A surface rich in arginine and lysine poses a double problem for a binder, because each of these side chains ends in a charge that favors water or a counter-ion, yet has a hydrocarbon stem that can be buried. The site considered here, on an XRE family transcriptional regulator from Eubacteriales, mixed such residues with polar and acidic ones across helices and loops.

The target, possibly a single domain of that protein, had the sequence: MELRNPIEKQPDDPEKKGNNGMTEKVSTQELWGKLFKANAVEDYLDAAGDCQLPEFTEYIKALCSEKGENAENVIRRGNIESSYGHRLFKGTRKPSRDTVLKLAFGLEMDSDGAQQLLKVARVTALHPRVKRDAVIAYCLYHHKSFTEVQQLLYDNNLPTIGEKT

The starting binder was a nanobody (VHH): QVQLQESGGGLVQAGGSLRLSCTTSGLISSISDISWFRQAPGEEREFVGAIFLKKDITDYADSVKGRFTISRDNAKNTFYLQMNSLKTEDTAVYYCAAIILRDDDDEDDYKYWGQGTQVTVSS

All structures were computed, and every judgment about binding came from a predicted score for the interface rather than from measurement. Residues were numbered sequentially along each chain, without an antibody scheme. A script chose the substitutions, always in the binder, and each design was made from and compared with the best so far, termed the reference.

The first design carried F52Y in CDR2, where the phenylalanine had rested against target R87, K90 and T92. It scored above the starting nanobody and became the reference. The tyrosine stayed against R87 and K90, while binder L101 shifted from target R93 to R87. A ring with a polar hydroxyl may have suited these charged neighbors, although no hydrogen bond from it appeared.

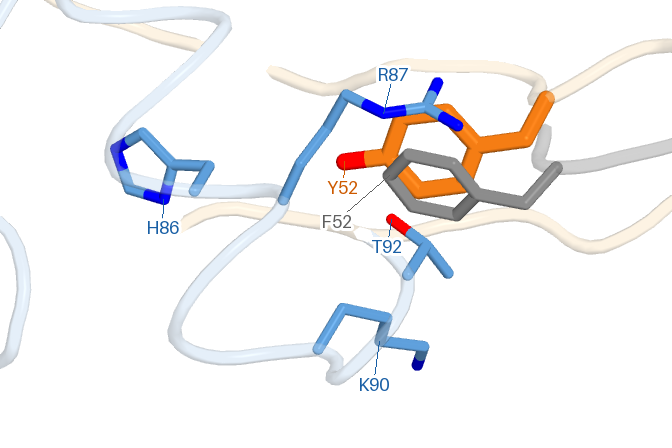
F52Y is shown with target H86, R87, K90 and T92, with the old side chain in gray, the new in orange and target residues in blue. The close-ups each come from a single predicted structure, whose polar contacts are dashed; the text counts only contacts that most of the models share.

The next design combined L101Y, D104Y and D105G in CDR3. L101 had lain against target R87, D104 had no lasting partner, and D105 had made a backbone hydrogen bond to target R93 and a salt bridge with K164. The combination scored far below the reference. It could not be placed reliably on the target, so no contacts were available to explain the loss.

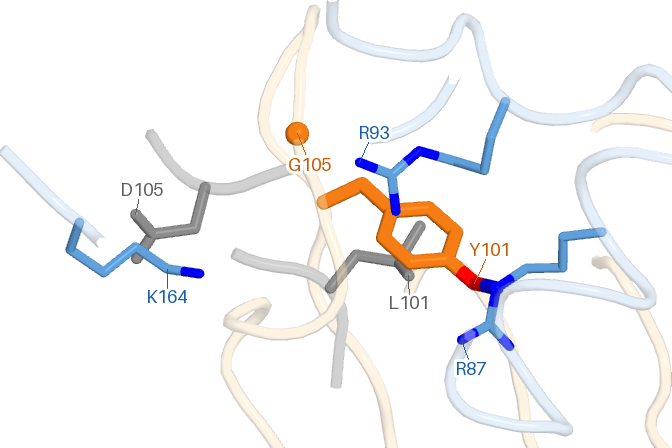
D105G and L101Y are shown with target R87, R93 and K164.

L101Y was then made alone, again replacing the leucine against target R87. This design was inferior by the score, though less severely. The tyrosine reached both R87 and R93, but the salt bridges from binder D59 to target K90 and from binder D105 to target K164 disappeared. Accommodating the larger ring may have disturbed contacts elsewhere.

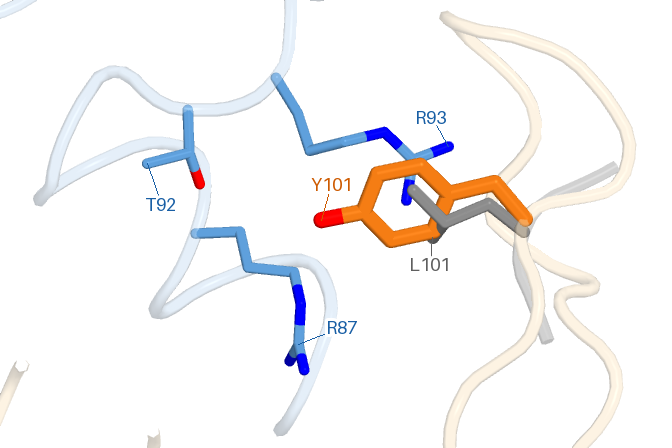
L101Y is shown with target R87, T92 and R93.

Another CDR3 design paired D105G with Y110I, replacing the aspartate that engaged target R93 and K164 and a tyrosine with no regular target contact. It proved superior by the score, and both substitutions were kept. The G105 backbone hydrogen-bonded to target Y84, binder D106 took over the salt bridge with K164, and I110 remained off the interface. The flexibility of glycine perhaps let the loop resettle, but neither substitution was tested alone.

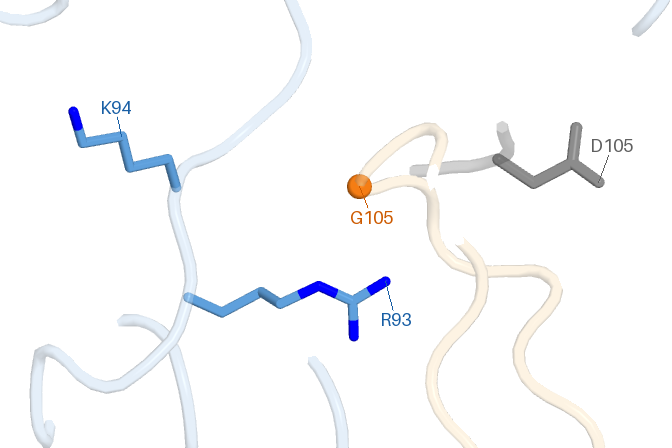
D105G is shown with target R93 and K94, with the old binder laid onto the new pose.

On this new reference, where L101 touched both target R87 and R93, L101Y was repeated. The design scored below the reference. The tyrosine met the same arginines, while binder E44 lost its salt bridge with target R76 and binder D106 its backbone hydrogen bond to R93. In this setting the ring apparently added too little to offset the rearrangement.

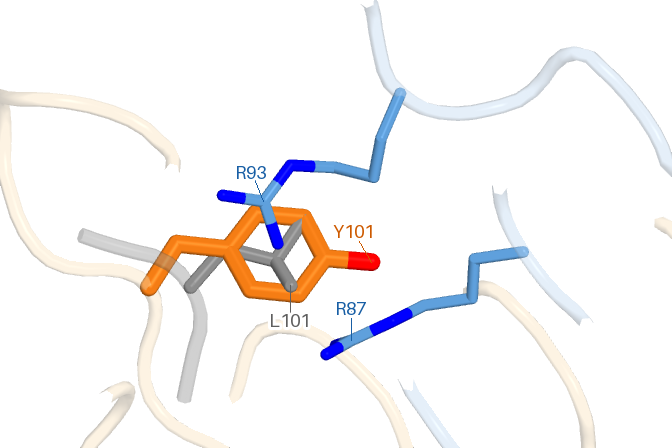
L101Y is shown beside target R87 and R93.

D33W in CDR1 was next combined with I99Y and K111Y in CDR3. D33 had formed a salt bridge with target R87, I99 had grazed target S83, and K111 had paired with target E81. The score fell far below that of the reference, and no dependable binding mode emerged. Lost charge pairing and added aromatic bulk were both plausible causes.

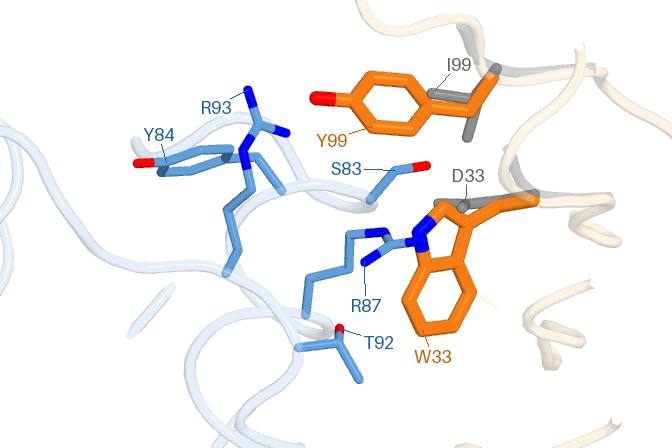
D33W and I99Y are shown with target S83, Y84, R87, T92 and R93, with the variant laid onto the earlier design's pose.

L101E and D108W replaced the leucine against target R87 and R93 and a CDR3 aspartate against target K164. By the score, this design was greatly inferior. E101 did form a salt bridge with R87, and W108 lay against K164, but binder D106 lost its pairing with that lysine. The new bridge may not have repaid the cost of taking a carboxylate out of water, or the tryptophan may have displaced a more useful partner.

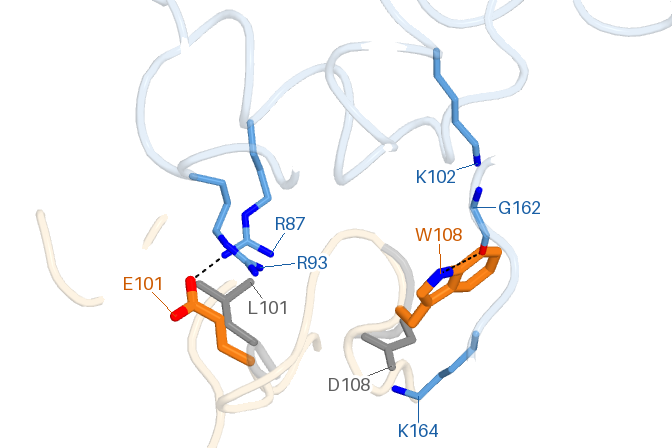
L101E and D108W are shown with target R87, R93, K102, G162 and K164.

D104Y alone changed an aspartate that only brushed target K164. The result scored below the reference. Y104 found no consistent partner, and the losses elsewhere included the bridge from binder E44 to target R76 and the hydrogen bond from binder G105 to target Y84. The effect was probably indirect, through the conformation of the loop.

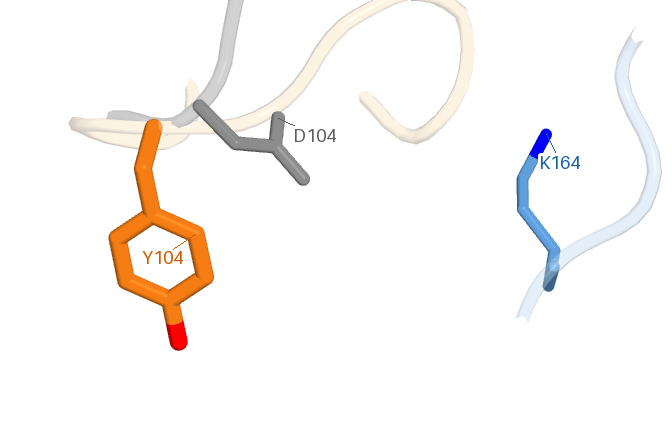
D104Y is shown with target K164.

The following design joined S32N in CDR1 to L101Y and D104Y. S32 had made marginal contact with target R87, L101 had rested on R87 and R93, and D104 had skimmed K164. It scored above the reference, and all three substitutions were carried forward. Y101 lay against target R87, T92 and R93 and hydrogen-bonded to T92, while framework residues F37 and F47 gained contact with target S83. Neither N32 nor Y104 had a stable partner. Each tyrosine had lowered the score when added singly to the same reference, so the gain depended on the combination, perhaps through better seating of Y101. The contacts did not reveal what N32 contributed.

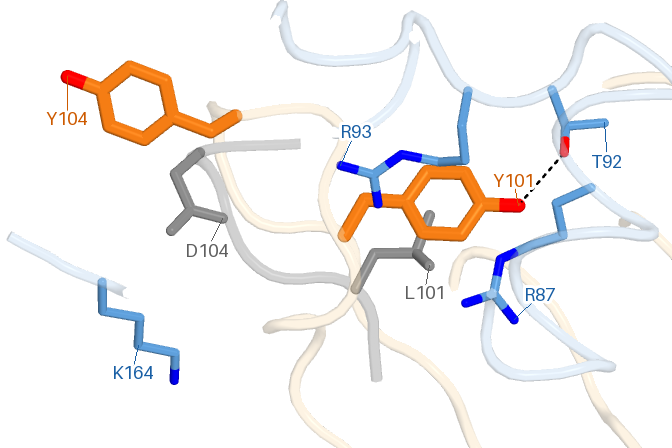
L101Y and D104Y are shown with target R87, T92, R93 and K164.

Y101R and Y104W then replaced the tyrosine spanning target R87, T92 and R93 and the one without a partner. This pair scored far below the reference and yielded no trustworthy pose. Repulsion between R101 and the target arginines was a reasonable explanation, although the tryptophan could not be excluded.

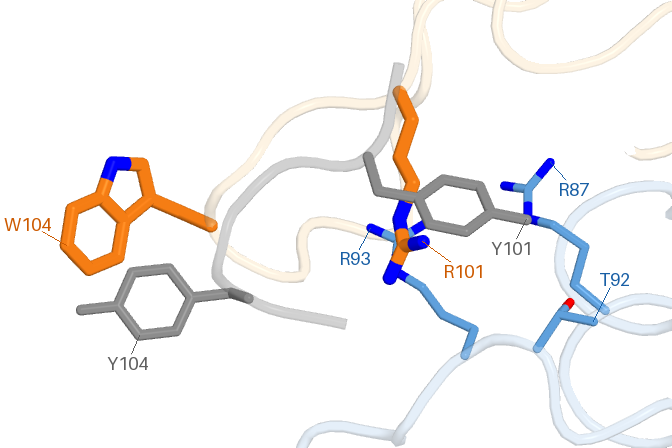
Y101R and Y104W are shown with target R87, T92 and R93.

A further design contained Y52L, D59Y and D109Q. In CDR2, Y52 had covered target R87, K90 and T92, and D59 had touched K90 and hydrogen-bonded to target H86; in CDR3, D109 had formed salt bridges with R87 and R93. The design was far inferior by the score, and its position on the target was uncertain. Removing both a ring and a counter-charge from around R87 was probably costly, as the added bulk at 59 may also have been.

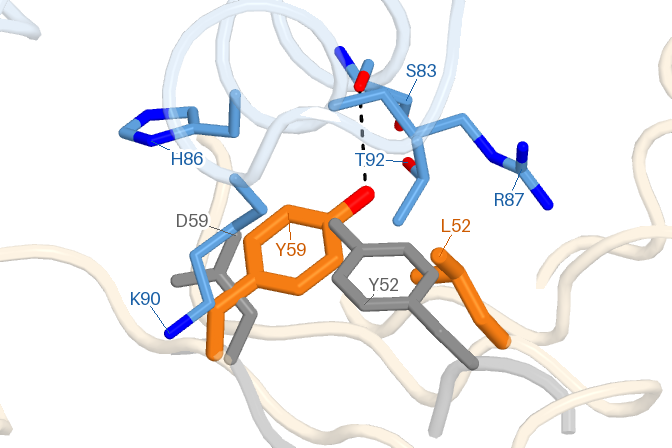
D59Y and Y52L are shown with target S83, H86, R87, K90 and T92.

Within CDR2, Y52K and K55S replaced the same tyrosine and a lysine that had touched target T92 and hydrogen-bonded to the backbone of target K90 and G91. The reference scored far above this design, for which no convincing complex was predicted. A positive charge at 52 would have faced R87 and K90, and serine was probably too short to reach the target backbone.

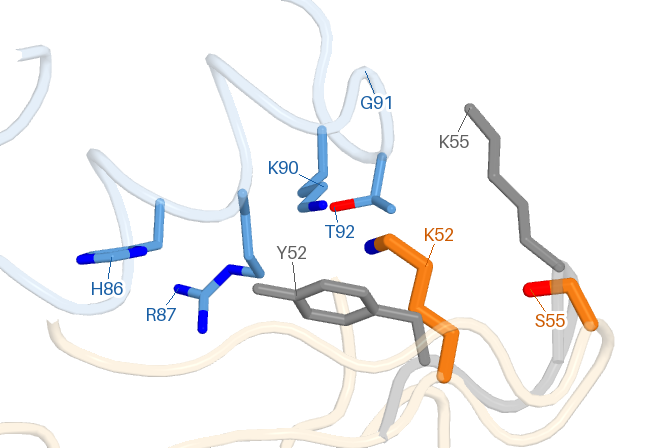
Y52K and K55S are shown with target H86, R87, K90, G91 and T92, with the variant laid onto the earlier design's pose.

Y52W, D106K and D109N altered the ring over target R87, K90 and T92, an aspartate hydrogen-bonded to target S96 and T99, and the aspartate paired with R87 and R93. Together they scored far below the reference, without a reliable pose. Making CDR3 more positive opposite a basic surface was a likely liability, but could not be separated from the size of the tryptophan.

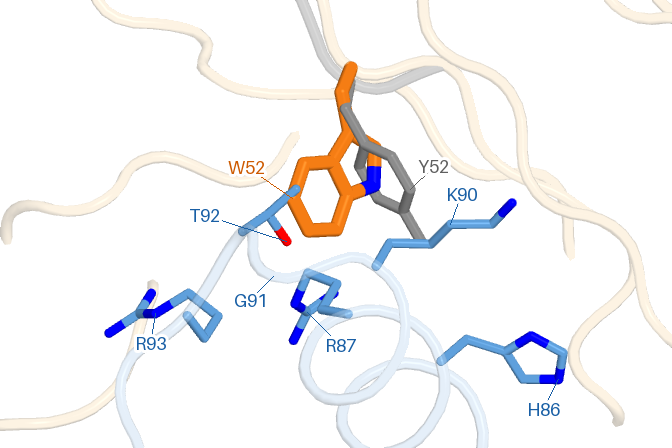
Y52W is shown with target H86, R87, K90, G91, T92 and R93, with the variant laid onto the earlier design's pose.

Y52F, Y101N and D108M changed both tyrosines adjoining target R87 and T92, along with an aspartate then salt-bridged to target K164. This design was much inferior by the score, and its contacts could not be established. Phenylalanine had supported an interface in the starting nanobody, which suggested, without proving, that the CDR3 changes mattered more.

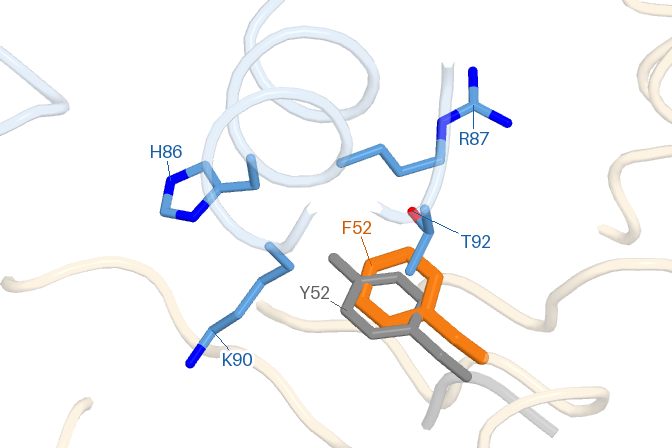
Y52F is shown with target H86, R87, K90 and T92.

D103G and D108N removed two CDR3 carboxylates, the first without a persistent partner and the second paired with target K164. The design scored above the reference and replaced it. The G103 backbone hydrogen-bonded to target R93, while N108 kept only a glancing contact with K164. Binder Y104 now lay against target K94 and S96 and made a backbone hydrogen bond to Y84. A more flexible, less acidic loop may have let this ring reach the surface, though the share of each substitution was unresolved.

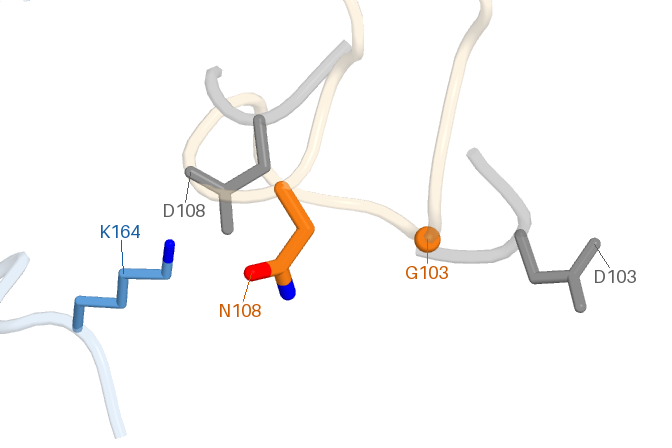
D108N and D103G are shown with target K164.

T58Q and Y101R replaced a CDR2 threonine at the edge of target K90 and the tyrosine that now hydrogen-bonded to target R87 and lay against R87 and R93. The outcome was a score far below the reference. Q58 held no contact, and R101, though still touching R93, brought its positive charge close to both arginines. Repulsion was the likely cause, consistent with the earlier design containing Y101R, although that substitution was never isolated.

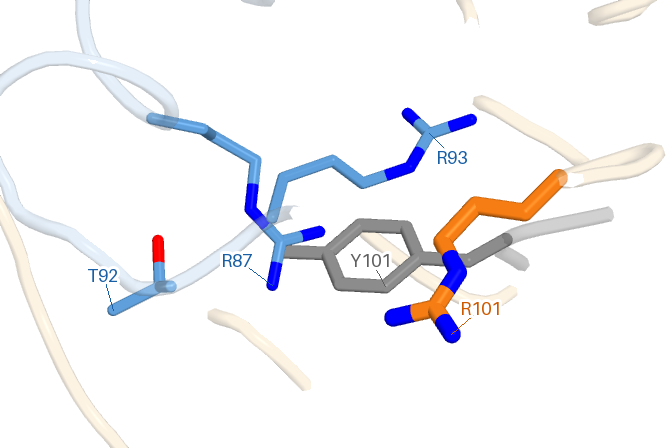
Y101R is shown with target R87, T92 and R93.

Y104N and D106N changed the tyrosine engaging target Y84, K94 and S96 and an aspartate that touched Y84 near the like-charged target E81. The design scored about level with the reference, which was retained. N104 still touched K94, N106 still touched Y84, and the binder G105 backbone gained hydrogen bonds to both target residues. These bonds and relief of repulsion may have offset the missing ring.

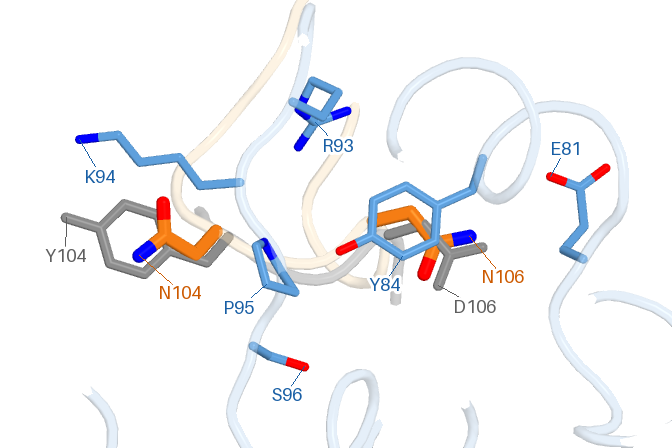
Y104N and D106N are shown with target E81, Y84, R93, K94, P95 and S96.

The best design overall thus carried S32N, F52Y, L101Y, D103G, D104Y, D105G, D108N and Y110I. It scored far above the starting nanobody, and its interface was predicted with confidence.

Its sequence was: QVQLQESGGGLVQAGGSLRLSCTTSGLISSINDISWFRQAPGEEREFVGAIYLKKDITDYADSVKGRFTISRDNAKNTFYLQMNSLKTEDTAVYYCAAIIYRGYGDENDIKYWGQGTQVTVSS

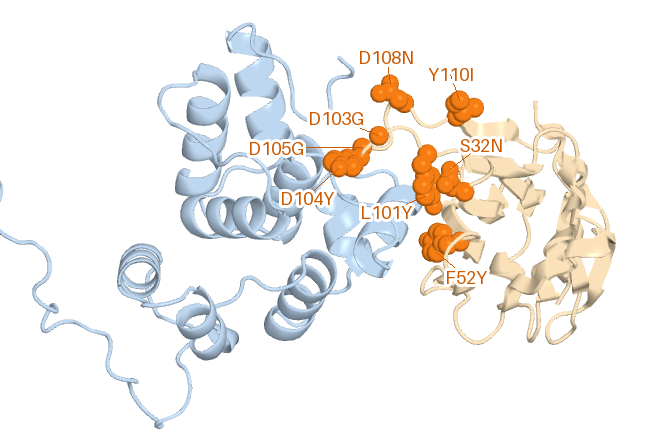
The whole final complex is shown with the target in pale blue, the binder in pale orange and the side chains that differ from the start as orange spheres.

Taken together, the predictions favored a binder that met target R87, K90 and R93 with both aromatic rings and well-placed carboxylates. Tyrosine was preferred at binder position 52, and at 101 only in the company of S32N and D104Y. Binder D33 and D109 supplied the counter-charges to R87 and R93, respectively. Around this core, binder D59 rested against target H86 and K90, binder K55 reached the backbone of target G91, and the framework phenylalanines F37 and F47 covered the target helix at S83. The predictions also favored designs with glycines at 103 and 105, whose backbones hydrogen-bonded to R93, and they tolerated asparagine at 104, 106 and 108, so a salt bridge to target K164 appeared dispensable. They disfavored designs that put either charge at 101, replaced Y52, or removed the aspartate at 33, 59 or 109, although each of these large losses involved several substitutions at once.